Our target is subunit 31 of the Mediator of RNA polymerase II transcription, from the Agaricomycetes fungi. The sequence we use may cover just one domain of the protein.

Here is the target: MSQPEDPRAANRARFELELEFVQSLANPFYLHSLAQQNILNQPAFINYLNYLQYWKDKDYARFILYPHALHHLDLLQHAQFRAEIGKDEWREYLNQKQFDHWRTWREPKRPSAVQPSNSQPNSNNIRLS

And here is the starting design, a 74-residue minibinder: GPEFPKLTKEQVEAQLEFIEKFPNSPVAISMLLAILANAGAEEAAAEVLEKLRGMSPEEQKEEIMRIVEELEKQ

This is the structural model for those sequences.
């Protein structure tokens, strides 16, 4: 029945949906999709992110499971960050990191995990260079 | 715990315009529920969310636009 630690039923939906949205900001592919939808630079969206800054206060931040969510919430206030998210180069970078992860896993060169990748030099090439 | 921040009339008006432009965006639903709760209709906000979760995207857009129009009459 206490209001402080268990939001009243009247406010539960607001709390849960705002939390879900703030946490979704941790996903860089989702941020790119918002840029592609032409949402990030809408003044109302930026104002909404400003409203959501209260999730950085300790009483709300304790519910955030993905620390990068709050970092991105702060960075999205900056036009330079919003512009970077929208670039195709940013999407290509994210895809390349995921592709290199799966390639390395599927193509182990030696039992000691020494792996020269032809298109993505391994640590041995970097070290010898 | 701390009170939810209030939305100004200007913020509400801007967010309603955003919702009309992007009614299928998940952020539009989040904004809509904050507006309803800010207007003192928190129980209605919970009912709206549950109703929307049971709808197709086309039905959601229609319902969201209906709610926006009703809010704009206030």
């Amino acid at each position: 029945m206490s209001q402080p630690e268990d939001p009243r039923a009247a406010n539960r939906a607001r709390f849960e949906l705002e939390l879900e949205f703030v946490q979704s900001l941790a996903n860089p592919f989702y941020l790119h999709s918002l840029a592609q939808q032409n949402i990030l630079n809408q003044p109302a969206f930026i104002n909404y992110l400003n409203y959501l800054q209260y999730w950085k206060d300790k009483d709300y931040a304790r519910f955030i499971l993905y620390p990068h969510a709050l970092h991105h919430l702060d960075l999205l206030q900056h036009a330079q960050f919003r512009a970077e998210i929208g670039k195709d180069e940013w999407r290509e970078y994210l895809n390349q990191k995921q592709f290199d992860h799966w390639r390395t896993w599927r193509e182990p060169k030696r039992p000691s995990a020494v792996q020269p990748s032809n298109s993505q030099p391994n640590s041995n090439n970097i070290r010898l260079s | 715990g701390p009170e939810f921040p209030k939305l100004t009339k200007e913020q509400v008006e801007a967010q309603l315009e955003f919702i009309e432009k992007f009614p299928n965006s998940p952020v539009a639903i989040s904004m809509l529920l904050a507006i309803l709760a800010n207007a003192g209709a928190e129980e209605a906000a919970a009912e709206v969310l549950e109703k929307l979760r049971g709808m197709s995207p086309e039905e959601q857009k229609e319902e969201i636009m209906r709610i926006v129009e009703e809010l704009e009459k206030q």

The site on the target is mostly helical. One stretch presents small A10 and A13, charged R14 and E18, and hydrophobic L17 and F21. The site continues through loop residues I39 and Q42 to a series of tyrosines, Y48, Y51, Y54 and Y60.

Each round makes changes to the best design so far, the incumbent, and is judged against it. All structures and binding effects are model predictions, so experiments might tell a different story.

## Round 1: E3D and F4E

We begin in the binder's opening loop, with E3D and F4E together. E3 only grazes the target's Y60, while F4 lies against its N11, R14, F15 and Y54.

Predicted binding is essentially unchanged, and we keep the starting design. D3 still grazes Y60, and E4 retains R14 and Y54 but lets go of N11 and F15. The phenylalanine's broader contact apparently adds little, though the paired change blurs that reading.

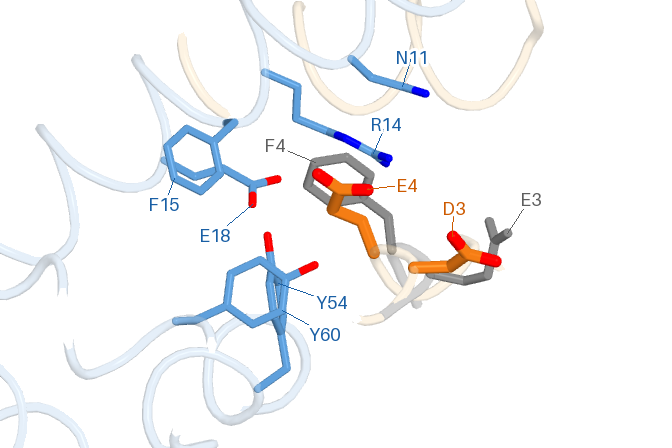
Binder changes F4E and E3D, with old side chains in gray, new ones in orange, and target residues including R14, Y54 and Y60 in blue. Throughout, dashed lines are the polar contacts of just the one model drawn; only those that persist from model to model count as bonds in the text.

## Round 2: F4P

Now F4P puts proline in place of that same phenylalanine, the one touching target N11, R14, F15 and Y54.

By the model, this design is far more likely to bind, and it becomes the incumbent. P4 touches just R14 and Y54, and elsewhere binder R53 gains a salt bridge to target E16. A smaller nonpolar side chain may suit this spot better than a bulky ring or a charge.

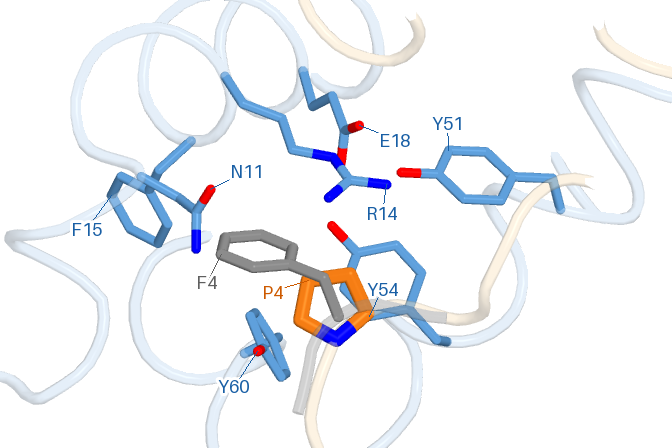
F4P on the binder, with target R14, F15, Y51 and Y54.

## Round 3: S30V

In the binder's second helix, S30 rests against target L17 and Y48 and hydrogen-bonds to that tyrosine. S30V makes it branched and nonpolar.

Predicted binding is reduced, so serine stays. V30 meets target F21 instead of L17 and Y48, and the opening loop's contacts shift as well. Valine has no hydroxyl, and the missing hydrogen bond is a plausible cost.

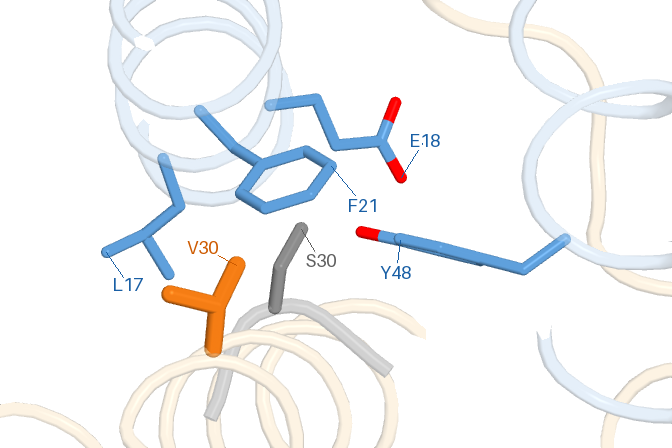
S30V on the binder, with target L17, E18, F21 and Y48.

## Round 4: E42R

E42R reverses a charge in the binder's third helix, where the glutamate touches target A10.

The model finds this version far less likely to bind, and we set it aside. R42 only skims target A10 and N11. Binder S30 loses target L17, binder L33 loses target A13, and the R53 salt bridge disappears. Either the positive charge or the longer side chain could be responsible.

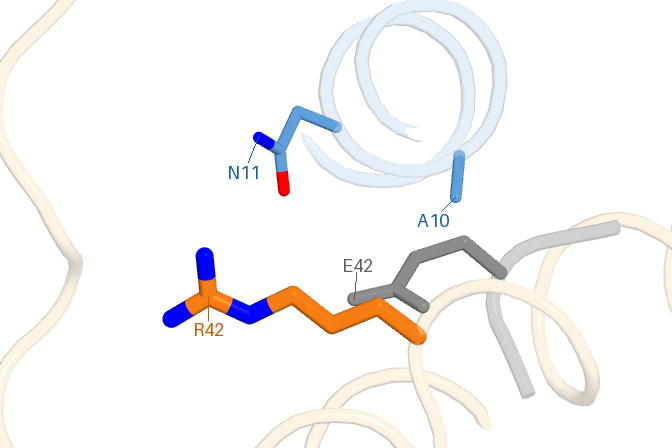
E42R on the binder, beside target A10 and N11.

## Round 5: L33Q

Back in the second helix, binder L33 sits against target A13 and L17. L33Q brings in a polar side chain of similar size.

Predicted binding falls sharply, and leucine remains. Q33 holds on to L17 but loses A13, and binder P4 comes away from target Y54. An alanine and a leucine offer no side-chain partner for an amide, so this patch probably favors a hydrocarbon.

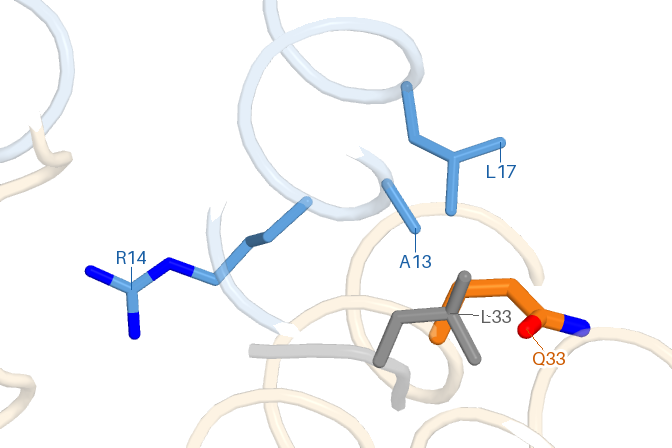
L33Q on the binder, with target A13, R14 and L17.

## Round 6: A37W

One helical turn along, binder A37 touches target R14. A37W exchanges its methyl group for a large double ring.

The result is much less likely to bind, by the model, so we keep alanine. W37 reaches target N11 as well as R14, but binder F18 loses target F45, and the R53 salt bridge goes. The ring may be nudging the whole binder out of position.

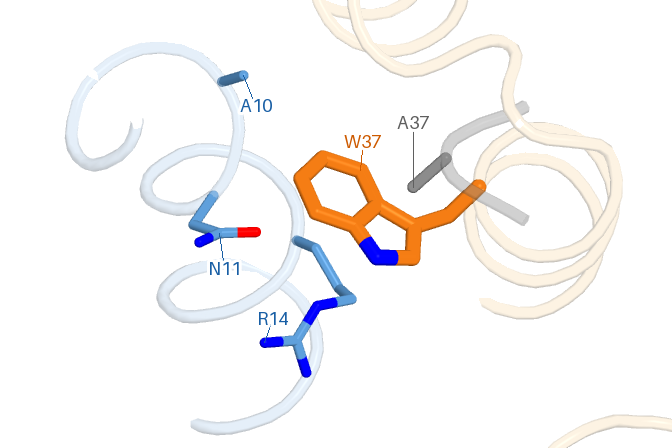
A37W on the binder, with target A10, N11 and R14.

## Round 7: E42A

We return to binder E42, next to target A10. E42A removes its charge and most of its length.

Predicted binding holds about level, and the incumbent keeps its glutamate. A42 still touches A10. The negative charge therefore seems dispensable, which suggests that arginine's trouble comes from what it adds.

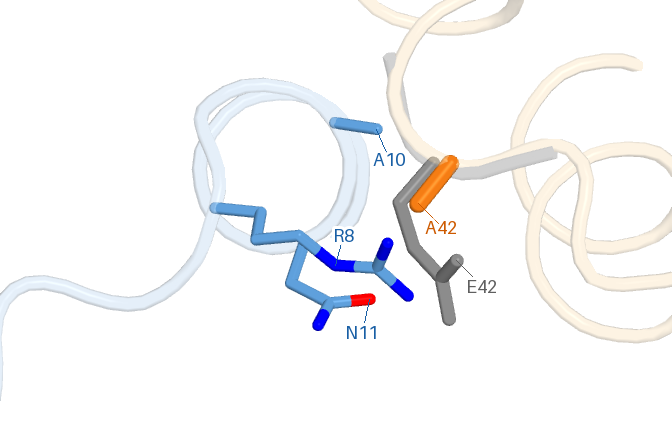
E42A on the binder, with target R8, A10 and N11.

## Round 8: P4I

P4I substitutes isoleucine for the binder's loop proline, which contacts target R14 and Y54.

By the model, the two designs are about equally likely to bind, so proline stays. I4 keeps both contacts and adds target Y51 and Y60, to no evident benefit. Since isoleucine does as well, proline's rigidity is unlikely to be the whole explanation for round 2. What the two share is moderate size and nonpolar character.

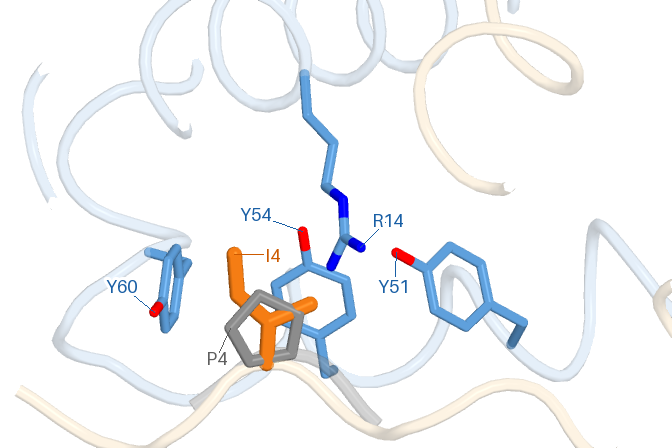
P4I on the binder, with target R14, Y51, Y54 and Y60.

## Round 9: L33E

With L33E, a negative charge takes the place of the binder leucine that meets target A13 and L17.

We see a large reduction in predicted binding and discard the change. E33 touches target R14 and L17 but loses A13, and binder P4 again leaves target Y54. Even a neighboring arginine does not appear to compensate. Glutamine and glutamate both point to a need for hydrophobic contact here.

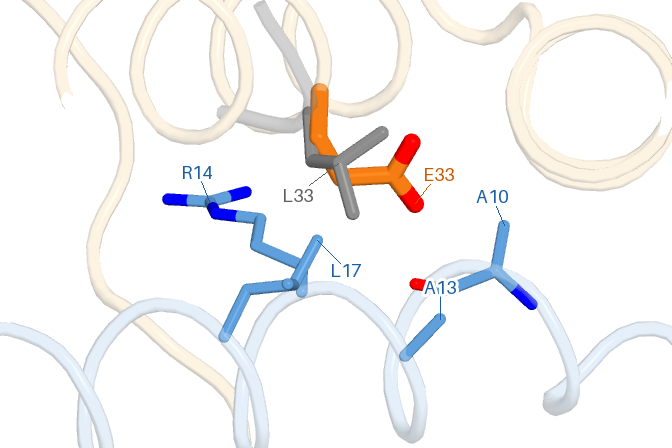
L33E on the binder, with target A10, A13, R14 and L17.

## Round 10: F22N and N24D

F22N and N24D both fall in the loop between the binder's first two helices. F22 lies against target I39 and Q42, while N24 has no lasting contact with the target.

The pair makes binding far less likely in the model, and neither change is kept. N22 merely brushes Q42, D24 still has no stable partner, and the R53 salt bridge is lost. Removing the ring from I39 is the natural suspect, but we cannot separate that from the added charge.

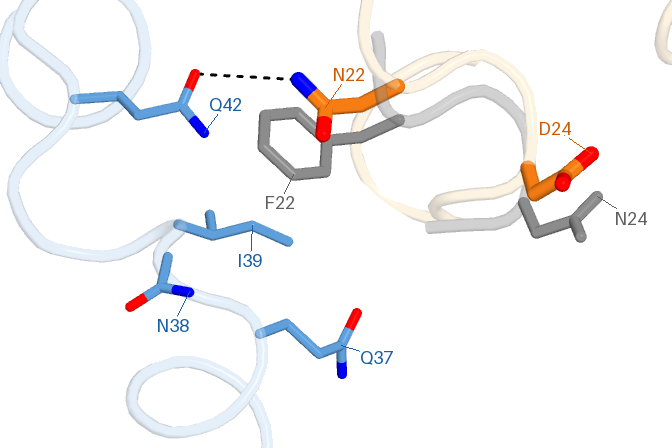
F22N and N24D on the binder, with target Q37, N38, I39 and Q42.

## Round 11: G1E

At the binder's very tip, G1 makes a backbone hydrogen bond with target D59. G1E gives it an acidic side chain.

Predicted binding is reduced, so glycine stays. E1 loses that bond and makes only a glancing contact with target R8. The R53 salt bridge and binder L33's contact with target A13 also go. Perhaps D59 repels the glutamate, or the bond depends on glycine's flexibility.

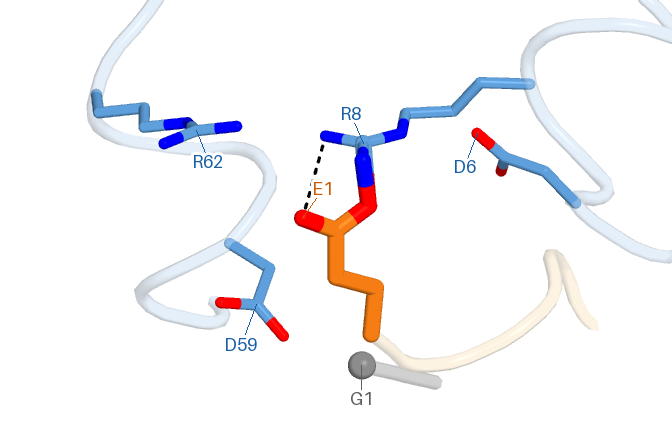
G1E on the binder, with target D6, R8, D59 and R62.

## Round 12: F22Y and A34S

F22Y and A34S each add a hydroxyl to the binder. F22 touches target I39 and Q42, and A34, in the second helix, touches target R14.

Predicted binding improves, and both changes join P4 in the new incumbent. Y22 keeps the ring's contacts and adds a hydrogen bond to Q42. S34 hydrogen-bonds to target E18 and Y48 and nestles against Y48 and Y51, while binder S30 trades target L17 for F21. Both hydroxyls find polar partners with little added bulk, so either or both could explain the gain.

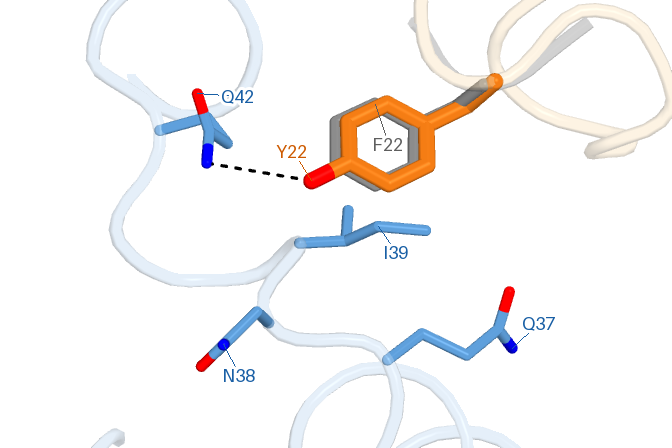
F22Y on the binder, with target Q37, N38, I39 and Q42.

## Round 13: Y22N and A37V

Next come Y22N and A37V. Binder Y22 rests on target I39 and Q42, hydrogen-bonding to the latter, and binder A37 touches target R14.

This design is far less likely to bind, by the model, and the incumbent stands. N22 scarcely reaches I39 and Q42, whereas V37 keeps R14. Binder S30 and S34 also lose packing with target F21 and Y48, respectively. Losing the ring again looks costly, although valine's extra bulk may contribute, as tryptophan's seems to at the same position.

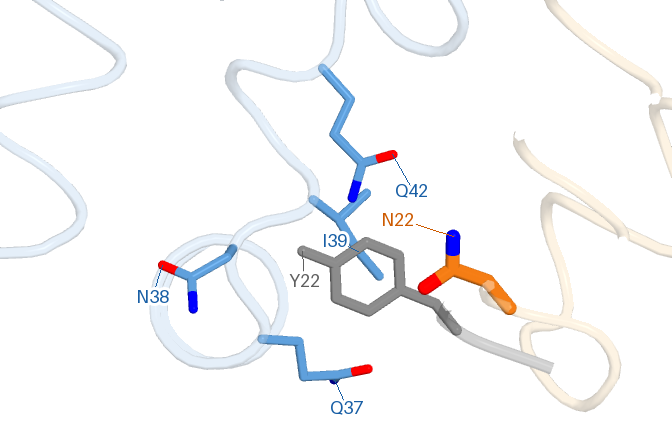
Y22N on the binder, with target Q37, N38, I39 and Q42.

## Round 14: A46L

In the third helix, binder A46 only just reaches target A13. A46L extends it with a larger hydrophobic side chain.

Predicted binding goes down, and we keep alanine. L46 does settle against A13, and binder M31 and N38 gain contacts with target A44 and Y51. But binder L33 loses A13, V27 loses target Y48, and S34 loses target Y51. The new leucine may be competing with L33 for the same small surface.

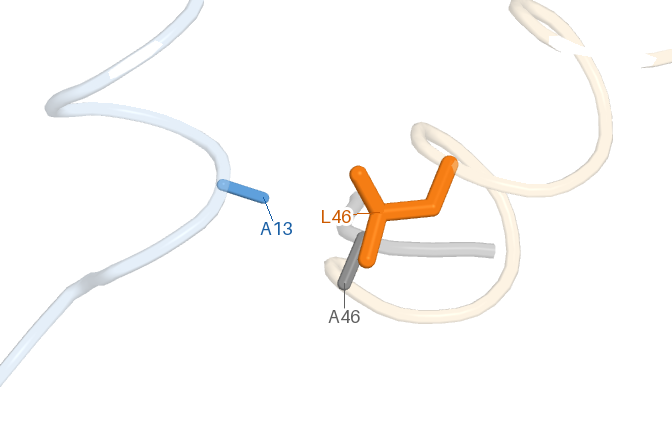
A46L on the binder, beside target A13.

## Round 15: E42Y

E42Y tries an aromatic ring at binder position 42, where the incumbent's glutamate touches target A10 and N11.

Binding becomes much less likely, according to the model, so glutamate remains. Y42 contacts target P7 and A10, while binder V27, L33 and L49 lose target Y48, A13 and L17, respectively. With alanine tolerated and both arginine and tyrosine disfavored, bulk is the simplest common explanation.

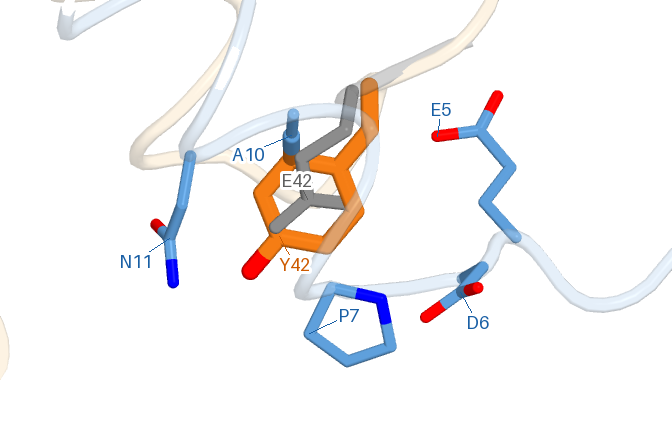
E42Y on the binder, with target P7, A10 and N11.

## Round 16: N24D and A46L

Here N24D is combined with A46L. Binder N24 has no consistent target contact, and binder A46 lightly brushes target A13.

Predicted binding is reduced, and neither change is carried forward. D24 remains without a steady partner, while L46 touches target A9 and A13. Once more, binder L33 loses A13 and V27 loses target Y48. The resemblance to A46L alone suggests that the leucine is responsible, leaving the effect of N24D uncertain.

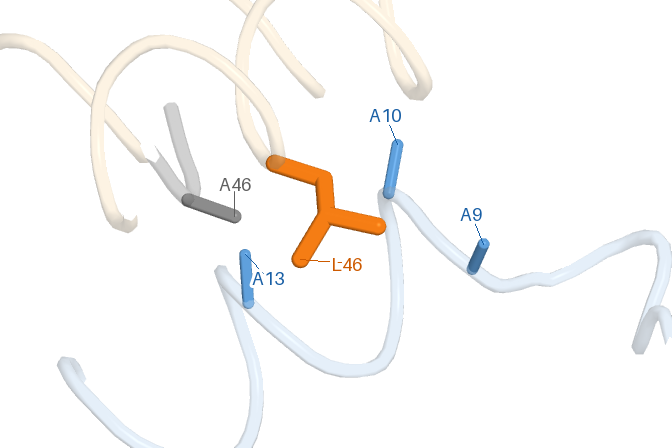
A46L on the binder, with target A9, A10 and A13.

## What this target wants

The best design is the incumbent from round 12, carrying F4P, F22Y and A34S. By the model, it is far more likely to bind than the starting design, and its interface is predicted with confidence.

Here is its sequence: GPEPPKLTKEQVEAQLEFIEKYPNSPVAISMLLSILANAGAEEAAAEVLEKLRGMSPEEQKEEIMRIVEELEKQ

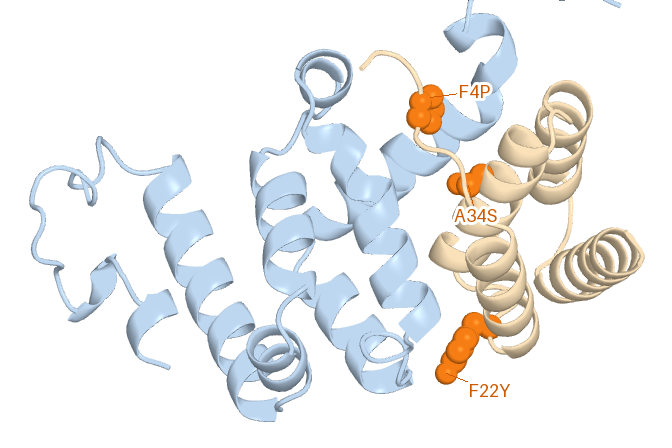
The whole final complex, with the target in pale blue, the binder in pale orange, and side chains that differ from the start as orange spheres.

The predictions favor a second helix that matches its chemistry closely to the target. Binder position 33 wants a hydrophobic side chain such as leucine against target A13 and L17. Serine suits position 30, where it hydrogen-bonds to target Y48, and a small residue suits position 37, beside target R14. Binder V27 and M31 add nonpolar contact around Y48, though neither is varied here.

In the loops, the predictions favor proline or isoleucine at binder position 4, against target R14 and Y54, and glycine over glutamate at position 1. An aromatic ring appears to suit position 22, over target I39 and Q42. Tyrosine there is favored together with serine at 34, which reaches target E18 and Y48, but their separate contributions are unknown.

The things to avoid, by the model, are polar side chains at binder position 33, valine at 30, and added bulk at 37, 42 and 46. At those last three positions, a larger side chain can pick up a local contact while the binder loses others across the interface.